# Reading a nanobody interface around an arginine on HypA

The most distinctive feature of this site is an arginine near the end of a target helix, its positive charge exposed beside greasy neighbors. Next to that helix runs a hydrophobic strand, so a binder here must satisfy a charge and cover an oily surface at once. The target is the hydrogenase maturation factor HypA from Cellvibrionales, a member of a family that helps supply nickel to hydrogenases. The binder is a nanobody, numbered sequentially along its chain rather than by an antibody scheme.

None of these nanobodies has been made or assayed: structures and binding effects alike are computed.

Target sequence: MHEFSICQSVLEQVEQMTRRQHARRVTRIVLSVGPLSGVVDVLLQRAFDALRLGSVAETAVLDIHTSAVIVACPSCKKESRVPTNRLVCPHCQQWQTTLVSGDELVLLRIVFAPNTLSDNGHSVENEHV

Starting nanobody: QVQLVESGGGLVQAGGSLRLSCAASGSILSNYEIGWYRQAPGKQRELVAAILFEVNTNYADSVKGRFTISRDNAKNTVYLQMNSLKPGDTAVYYCNLLSLRIGKPQDYWGQGTQVTVSS

In silico complex, binder last:
Amino acid sequence: MHEFSICQSVLEQVEQMTRRQHARRVTRIVLSVGPLSGVVDVLLQRAFDALRLGSVAETAVLDIHTSAVIVACPSCKKESRVPTNRLVCPHCQQWQTTLVSGDELVLLRIVFAPNTLSDNGHSVENEHV
Amino acid sequence: QVQLVESGGGLVQAGGSLRLSCAASGSILSNYEIGWYRQAPGKQRELVAAILFEVNTNYADSVKGRFTISRDNAKNTVYLQMNSLKPGDTAVYYCNLLSLRIGKPQDYWGQGTQVTVSS
Repeated sequence: MHEFSICQSVLEQVEQMTRRQHARRVTRIVLSVGPLSGVVDVLLQRAFDALRLGSVAETAVLDIHTSAVIVACPSCKKESRVPTNRLVCPHCQQWQTTLVSGDELVLLRIVFAPNTLSDNGHSVENEHV
Repeated sequence: QVQLVESGGGLVQAGGSLRLSCAASGSILSNYEIGWYRQAPGKQRELVAAILFEVNTNYADSVKGRFTISRDNAKNTVYLQMNSLKPGDTAVYYCNLLSLRIGKPQDYWGQGTQVTVSS
């Protein structure tokens, strides 16, 4: 499934960033999904619920935000937010626009759990992120 | 293609300060996690400081309280402010960008800048 392969990439990139931050667990992932990316939010969420098991994000929430579709107009030189089904400059009705935003997936935020270890009455060695 | 150029290294006496800069071209910094690494001769490269989403900063224990990572998106530049330098901070310092775009697992490394701290 397309969303499973994408979610595997998300989790791999999140794991790499988690290691760089010296964290062990992720509690929240905020992901921007472009409406033109071909990714179905519900299917991506289902893939995440399955794939997070055994990962740094096993107990994490996946927050999916939809990015704006933005086009650049070659005639009036403006960038405009447009509907997904009408990639036309709203100012001059130019249809030959260039897509600036709305077709990618981008990590917007990762929230890490504290790295607190406790041993009933002993000092705790921990590195917070 | 993204290129990174570090600058601001040099020779400084212990207790002194340096500010390293990493200028990026070919892409914008907001699409990356940014890190500073260092490598002393005969040692493995180690993470010194990283900044993720402008709100998550992490520092190696050996530099906490002395070093500060920051970014200026308008100038497309990353900084490492190094205060209270010690001879043990002597190393080549590298800047690194790791992509935030999904499915584009490109990371970019600079050529490095030498920092030497004398007694």

The arginine is target R20. In the starting model, binder E33 in CDR1 forms a salt bridge with it, while binder Y37 and N96 hydrogen-bond to it. Binder L52 and F53 in CDR2 cover target F112 and the strand from L107 to I110. In CDR3, binder L100 and I102 pair backbone to backbone with target L107 and L105, and binder R101 forms a salt bridge with target E104. Each variant below is compared with the current lead, which at first is this starting nanobody.

## The far end of CDR2, beside Q21 and H22

The first variant carries N58->G, and the mutation is predicted to improve binding. In the starting model, the N58 side chain hydrogen-bonds to the backbone of target R20 and rests against target Q21 and H22. G58 gives up nearly all of that, but the backbones of binder T57 and Y59 now hydrogen-bond to target Q21 and H22. A plausible reason is that a residue without a side chain lets its neighbors come closer. This variant becomes the current lead.

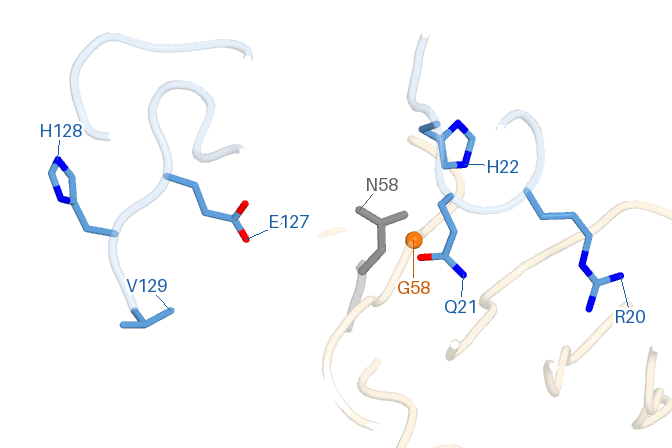
N58->G in close-up, with the old side chain gray, the new residue orange and target residues including R20, Q21 and H22 blue. Only one of the repeated predictions is pictured each time, with dashes for its possible hydrogen bonds; a bond that most other predictions lack is treated as absent in the text.

The next variant combines G58->L with Y59->N, a pair predicted to be severely damaging. In the lead, G58 sits lightly against target R20, Q21 and H22, and the Y59 backbone bonds to H22. The model finds no dependable placement for the variant, so there are no new contacts to read. Bulky leucine may crowd the spot that glycine leaves open, but the two changes cannot be separated. The lead stays as it was.

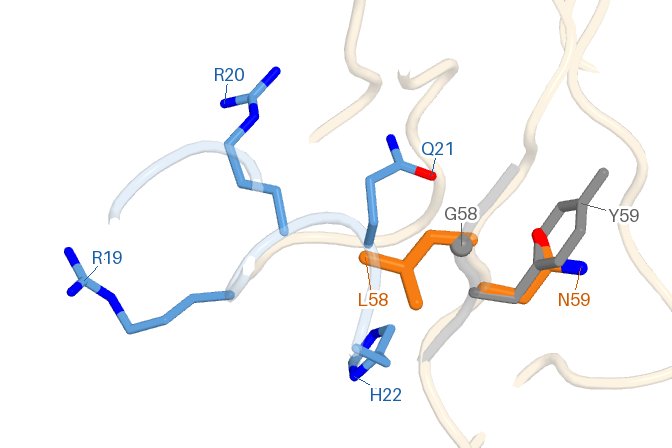
G58->L and Y59->N, laid onto the earlier design's pose, near target R19, R20, Q21 and H22.

## From CDR2 across to E104

Y59->D is paired with R101->K, at opposite ends of the interface. The variant underperforms the current lead in silico by a wide margin. K101 keeps the salt bridge with target E104, as its positive charge would suggest. On the CDR2 side, D59 has no lasting target contact, and the backbone bonds to target H22 and Q21 disappear, along with the packing of binder L47 on R20 and N56 on F112. The losses gather around position 59, though the pairing prevents a firm assignment. The lead is kept.

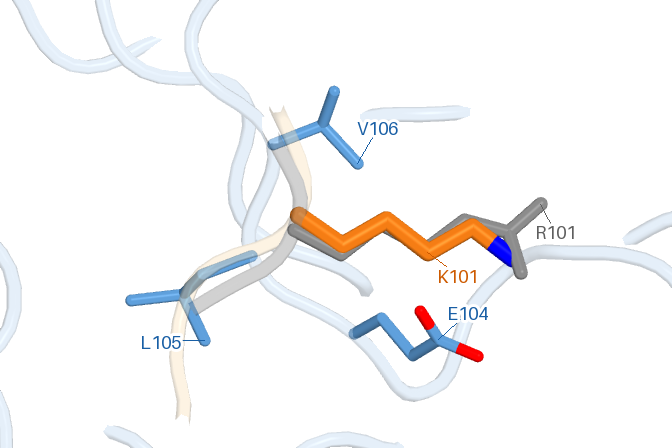
R101->K in close-up, with target E104, L105 and V106.

L52->T comes alone, and it is predicted to be highly damaging. L52 lies in CDR2 against target M17, Q21 and F112, a largely hydrophobic patch. Threonine is shorter and more polar, so it probably covers that patch less well. No trustworthy pose emerges for the variant, which leaves this as an inference from the lead's contacts alone. The lead does not change.

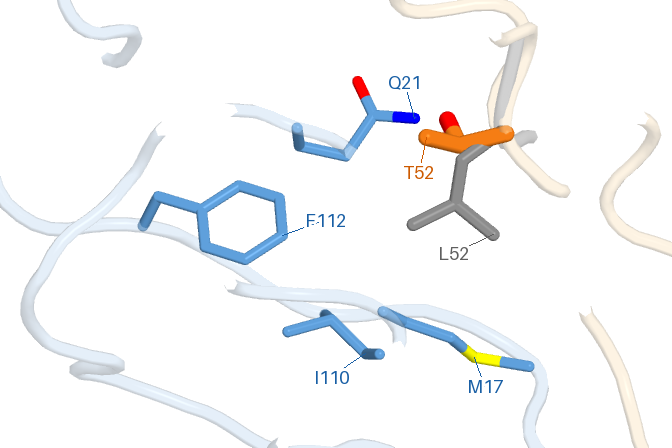
L52->T, laid onto the earlier design's pose, near target M17, Q21, I110 and F112.

At the same position, L52->Q is tried together with Q106->T in CDR3. Binding is predicted to be strongly impaired. Glutamine is about as long as leucine but polar, a likely poor match for target M17 and F112. Binder Q106 only grazes target Q13 in the lead, so it has little contact to lose, yet its share is not isolated. Again the modelled pose is too uncertain to interpret, and the lead remains.

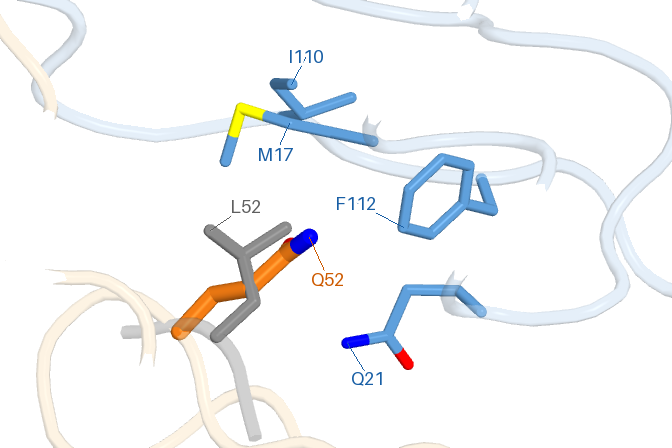
L52->Q in close-up, with target M17, Q21, I110 and F112.

## Around R20 and the hydrophobic patch

G58->Y joins N96->E, which places an acid close to target R20. The pair is predicted to be damaging, though less drastically than the previous one. On paper the contacts look richer: Y58 packs against target Q21 and H22, and E96 forms a salt bridge with R20. But binder L52 loses its packing on target M17, and the Y59 backbone loses its bond to H22. Since E33 already pairs with R20, a second acid may add little. Neither mutation can be blamed alone, and the lead stands.

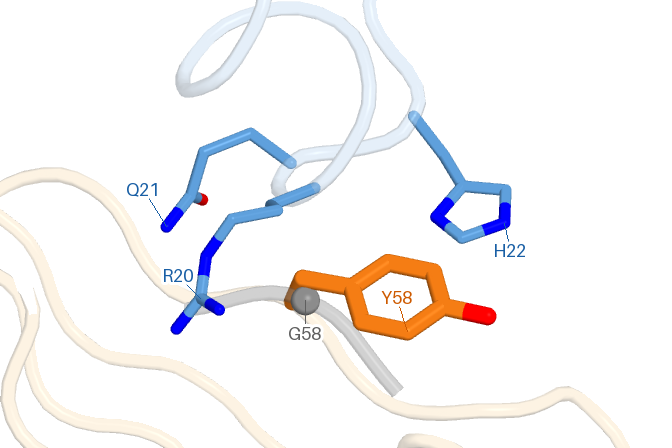
G58->Y in close-up, with target R20, Q21 and H22.

L52->V and I102->M alter two hydrophobic side chains at once, and the variant falls far behind the current lead in silico. Valine stays greasy but is shorter than leucine, so it may not reach across target M17, Q21 and F112. I102 sits in CDR3 among target S9, V10, L105 and L107, where flexible methionine may fit less neatly than branched isoleucine. The prediction offers no reliable pose to decide between them. The lead carries on.

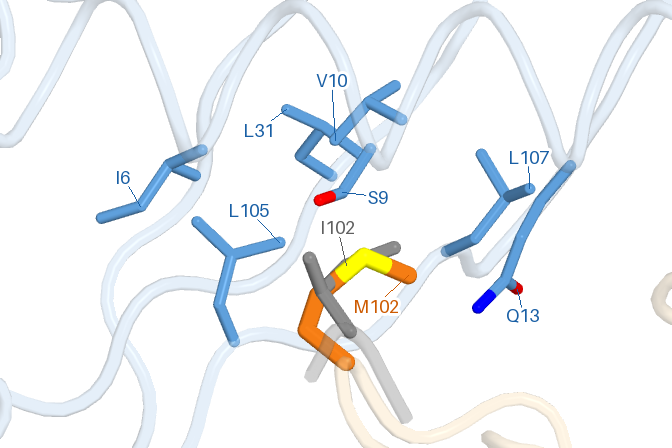
I102->M in close-up, with target residues including S9, V10, L31, L105 and L107.

N56->S is a single mutation in CDR2, and it is predicted to impair binding. N56 packs against the aromatic ring of target F112. S56 instead hydrogen-bonds to target Q21 through its side chain. Serine is smaller, so the likely cost is lost cover over F112, which the new polar contact does not repay. The lead keeps N56.

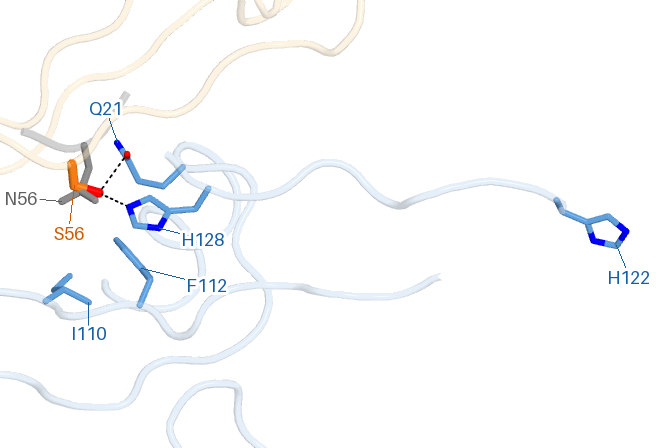
N56->S in close-up, with target residues including Q21, I110 and F112.

Y59->T and L100->A shorten one side chain in CDR2 and one in CDR3. Together they are predicted to be severely damaging. L100 packs on target M17 and L107 while its backbone pairs with L107. Alanine could keep the backbone pairing but has little side chain left to cover M17. Y59 contributes a backbone bond to target H22, which threonine could in principle also make. With no dependable pose for the variant, the contacts do not show which change matters more, and the lead is unchanged.

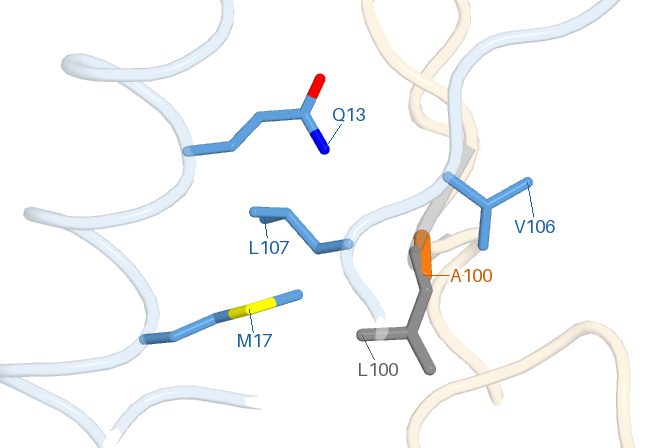
L100->A in close-up, with target Q13, M17, V106 and L107.

## CDR2 and its neighbors in CDR1 and CDR3

G58->Q is combined with S99->Y in CDR3, and the variant does far worse than the current lead in silico. Here the whole binder shifts. Q58 only brushes target Q21, Y99 packs on target V106 in place of the S99 backbone bond to Q13, and binder F53 gains contact with M17. The heavier loss is at E33, which no longer packs on M17 or R20 and gives up its salt bridge with R20. Leaving that arginine's charge without its partner is a reasonable explanation, whichever mutation causes the shift. The lead is retained.

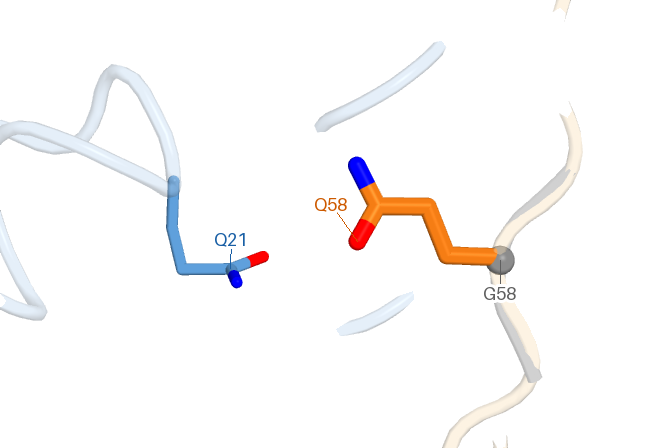
G58->Q near target Q21, with the old binder laid onto the new pose.

G35->S in CDR1 is paired with L52->R in CDR2. This variant, too, is predicted to be strongly damaging. G35 lies close to target R20 but makes only slight contact. Arginine at 52 is long, but it brings a positive charge to a greasy patch that already has R20 nearby, so repulsion is plausible. No settled pose supports a closer reading, nor does the pair isolate position 52. The lead stays in place.

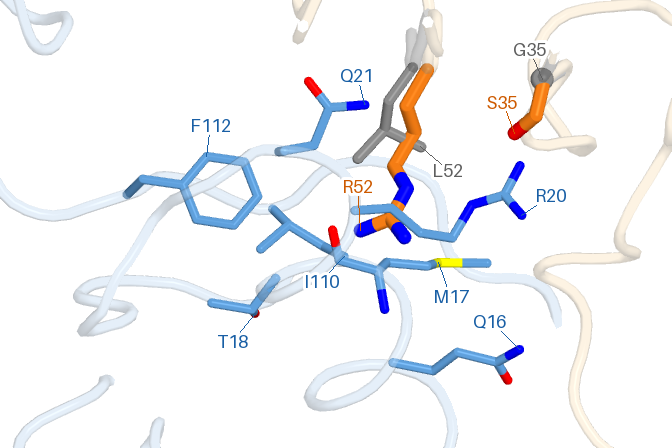
L52->R and G35->S, laid onto the earlier design's pose, near target residues including M17, R20, Q21 and F112.

L52->P is tested by itself, and predicted binding drops sharply. Proline is hydrophobic, yet it is compact and rigid, so it probably cannot cover target M17, Q21 and F112 as leucine does. It may also disturb the CDR2 backbone. The variant has no firmly predicted pose to confirm either idea, and L52 remains in the lead.

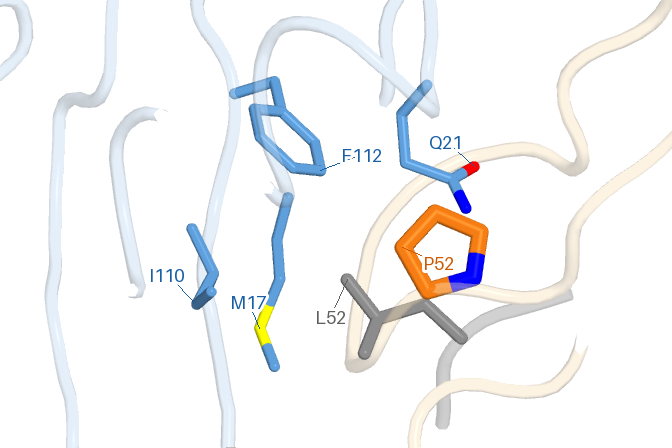
L52->P, laid onto the earlier design's pose, near target M17, Q21, I110 and F112.

## CDR3 along the helix and strand

L98->N and G103->R change two positions in CDR3, and the pair is predicted to be advantageous. L98 packs on target Q16, M17 and R20, whereas N98 only skims R20. Binder Y37 and N96 also lose their hydrogen bonds to R20, and E33 its packing on M17. In return, R103 packs on target I6 and S9 while its backbone bonds to Q13. The long arginine side chain probably supplies the new cover, although the benefit cannot be credited to it alone. This variant becomes the current lead.

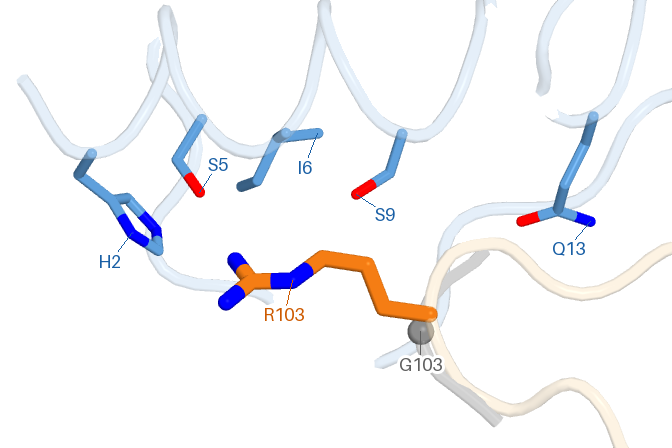
G103->R in close-up, with target H2, S5, I6, S9 and Q13.

N56->D and Y59->R put opposite charges into CDR2, and the combination is predicted to be severely damaging. N56 packs on target Q21 and F112 in the lead, and the Y59 backbone bonds to H22. A charged aspartate is a doubtful partner for the F112 ring, but the model gives no secure pose, and the effects of the two mutations stay entangled. The lead holds.

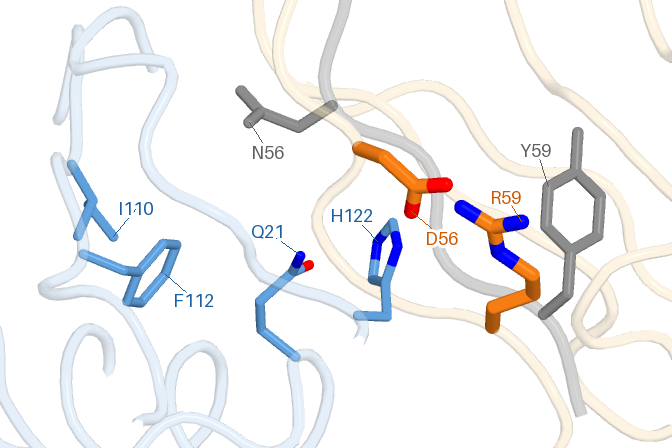
N56->D and Y59->R in close-up, with target Q21, I110, F112 and H122.

R101->D and I102->V are predicted to be tolerated, with essentially no change in binding. D101 loses the salt bridge with target E104, as expected for two negative charges, and packs on V106 instead. V102 keeps the backbone pairing with target L105 and most of the hydrophobic contacts, missing only L31. Binder R103 leaves target I6 and S9, and its side chain hydrogen-bonds to the backbones of target S37 and D103. These new contacts may offset the losses. With no predicted gain, the lead keeps R101 and I102.

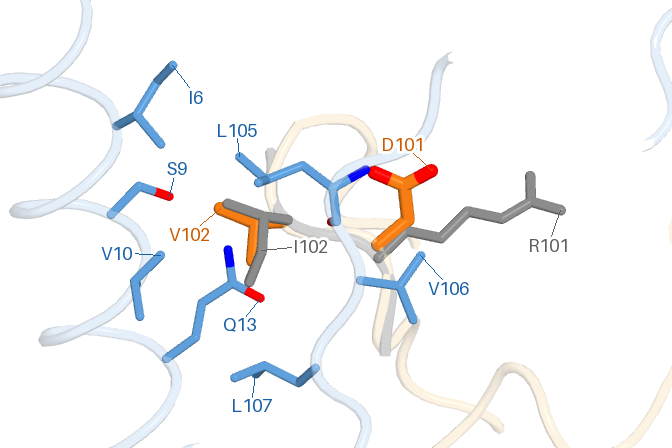
I102->V and R101->D in close-up, with target residues including S9, V10, Q13, L105 and V106.

The overall best is therefore the lead with N58->G, L98->N and G103->R, predicted to bind far better than the starting nanobody.

Best nanobody: QVQLVESGGGLVQAGGSLRLSCAASGSILSNYEIGWYRQAPGKQRELVAAILFEVNTGYADSVKGRFTISRDNAKNTVYLQMNSLKPGDTAVYYCNLNSLRIRKPQDYWGQGTQVTVSS

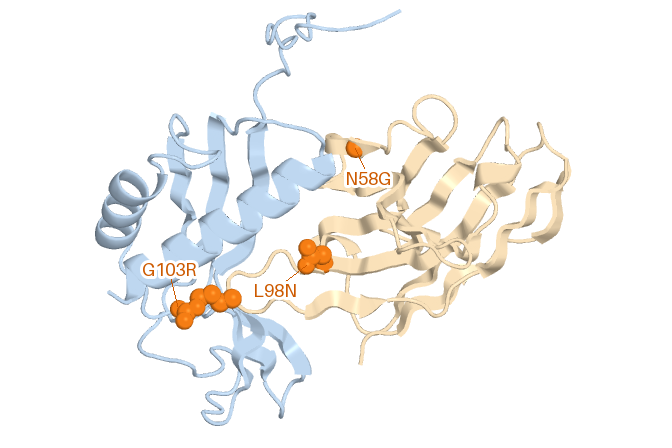
The whole complex, with the target pale blue, the nanobody pale orange and the side chains that differ from the start shown as orange spheres.

## What this target wants from a binder

The predictions favor a leucine at binder position 52, against target M17, Q21 and F112. Threonine and proline fail there on their own, and glutamine, valine and arginine fail in company, so the patch seems to want a side chain both greasy and long enough. Nearby, N56 is preferred to serine; aspartate was tried only alongside another change.

Position 58 favors glycine over asparagine. Leucine, tyrosine and glutamine all appear in losing pairs, which advises against bulk there without proving it. Every change at Y59 also loses, but always with a partner, so keeping tyrosine is the cautious choice.

For target R20, an acid at position 33 is the natural match, and the best model retains that salt bridge. E33 itself was never mutated, and adding a second acid at 96, together with Y58, did not help.

In CDR3, the predictions favor hydrophobic residues at 100 and 102 whose backbones pair with the target strand. Valine at 102 is tolerated alongside D101, which also suggests that the salt bridge to E104 is useful but replaceable. An arginine at 103, reaching target I6 and S9, looks promising, with the reservation that it arrived together with N98.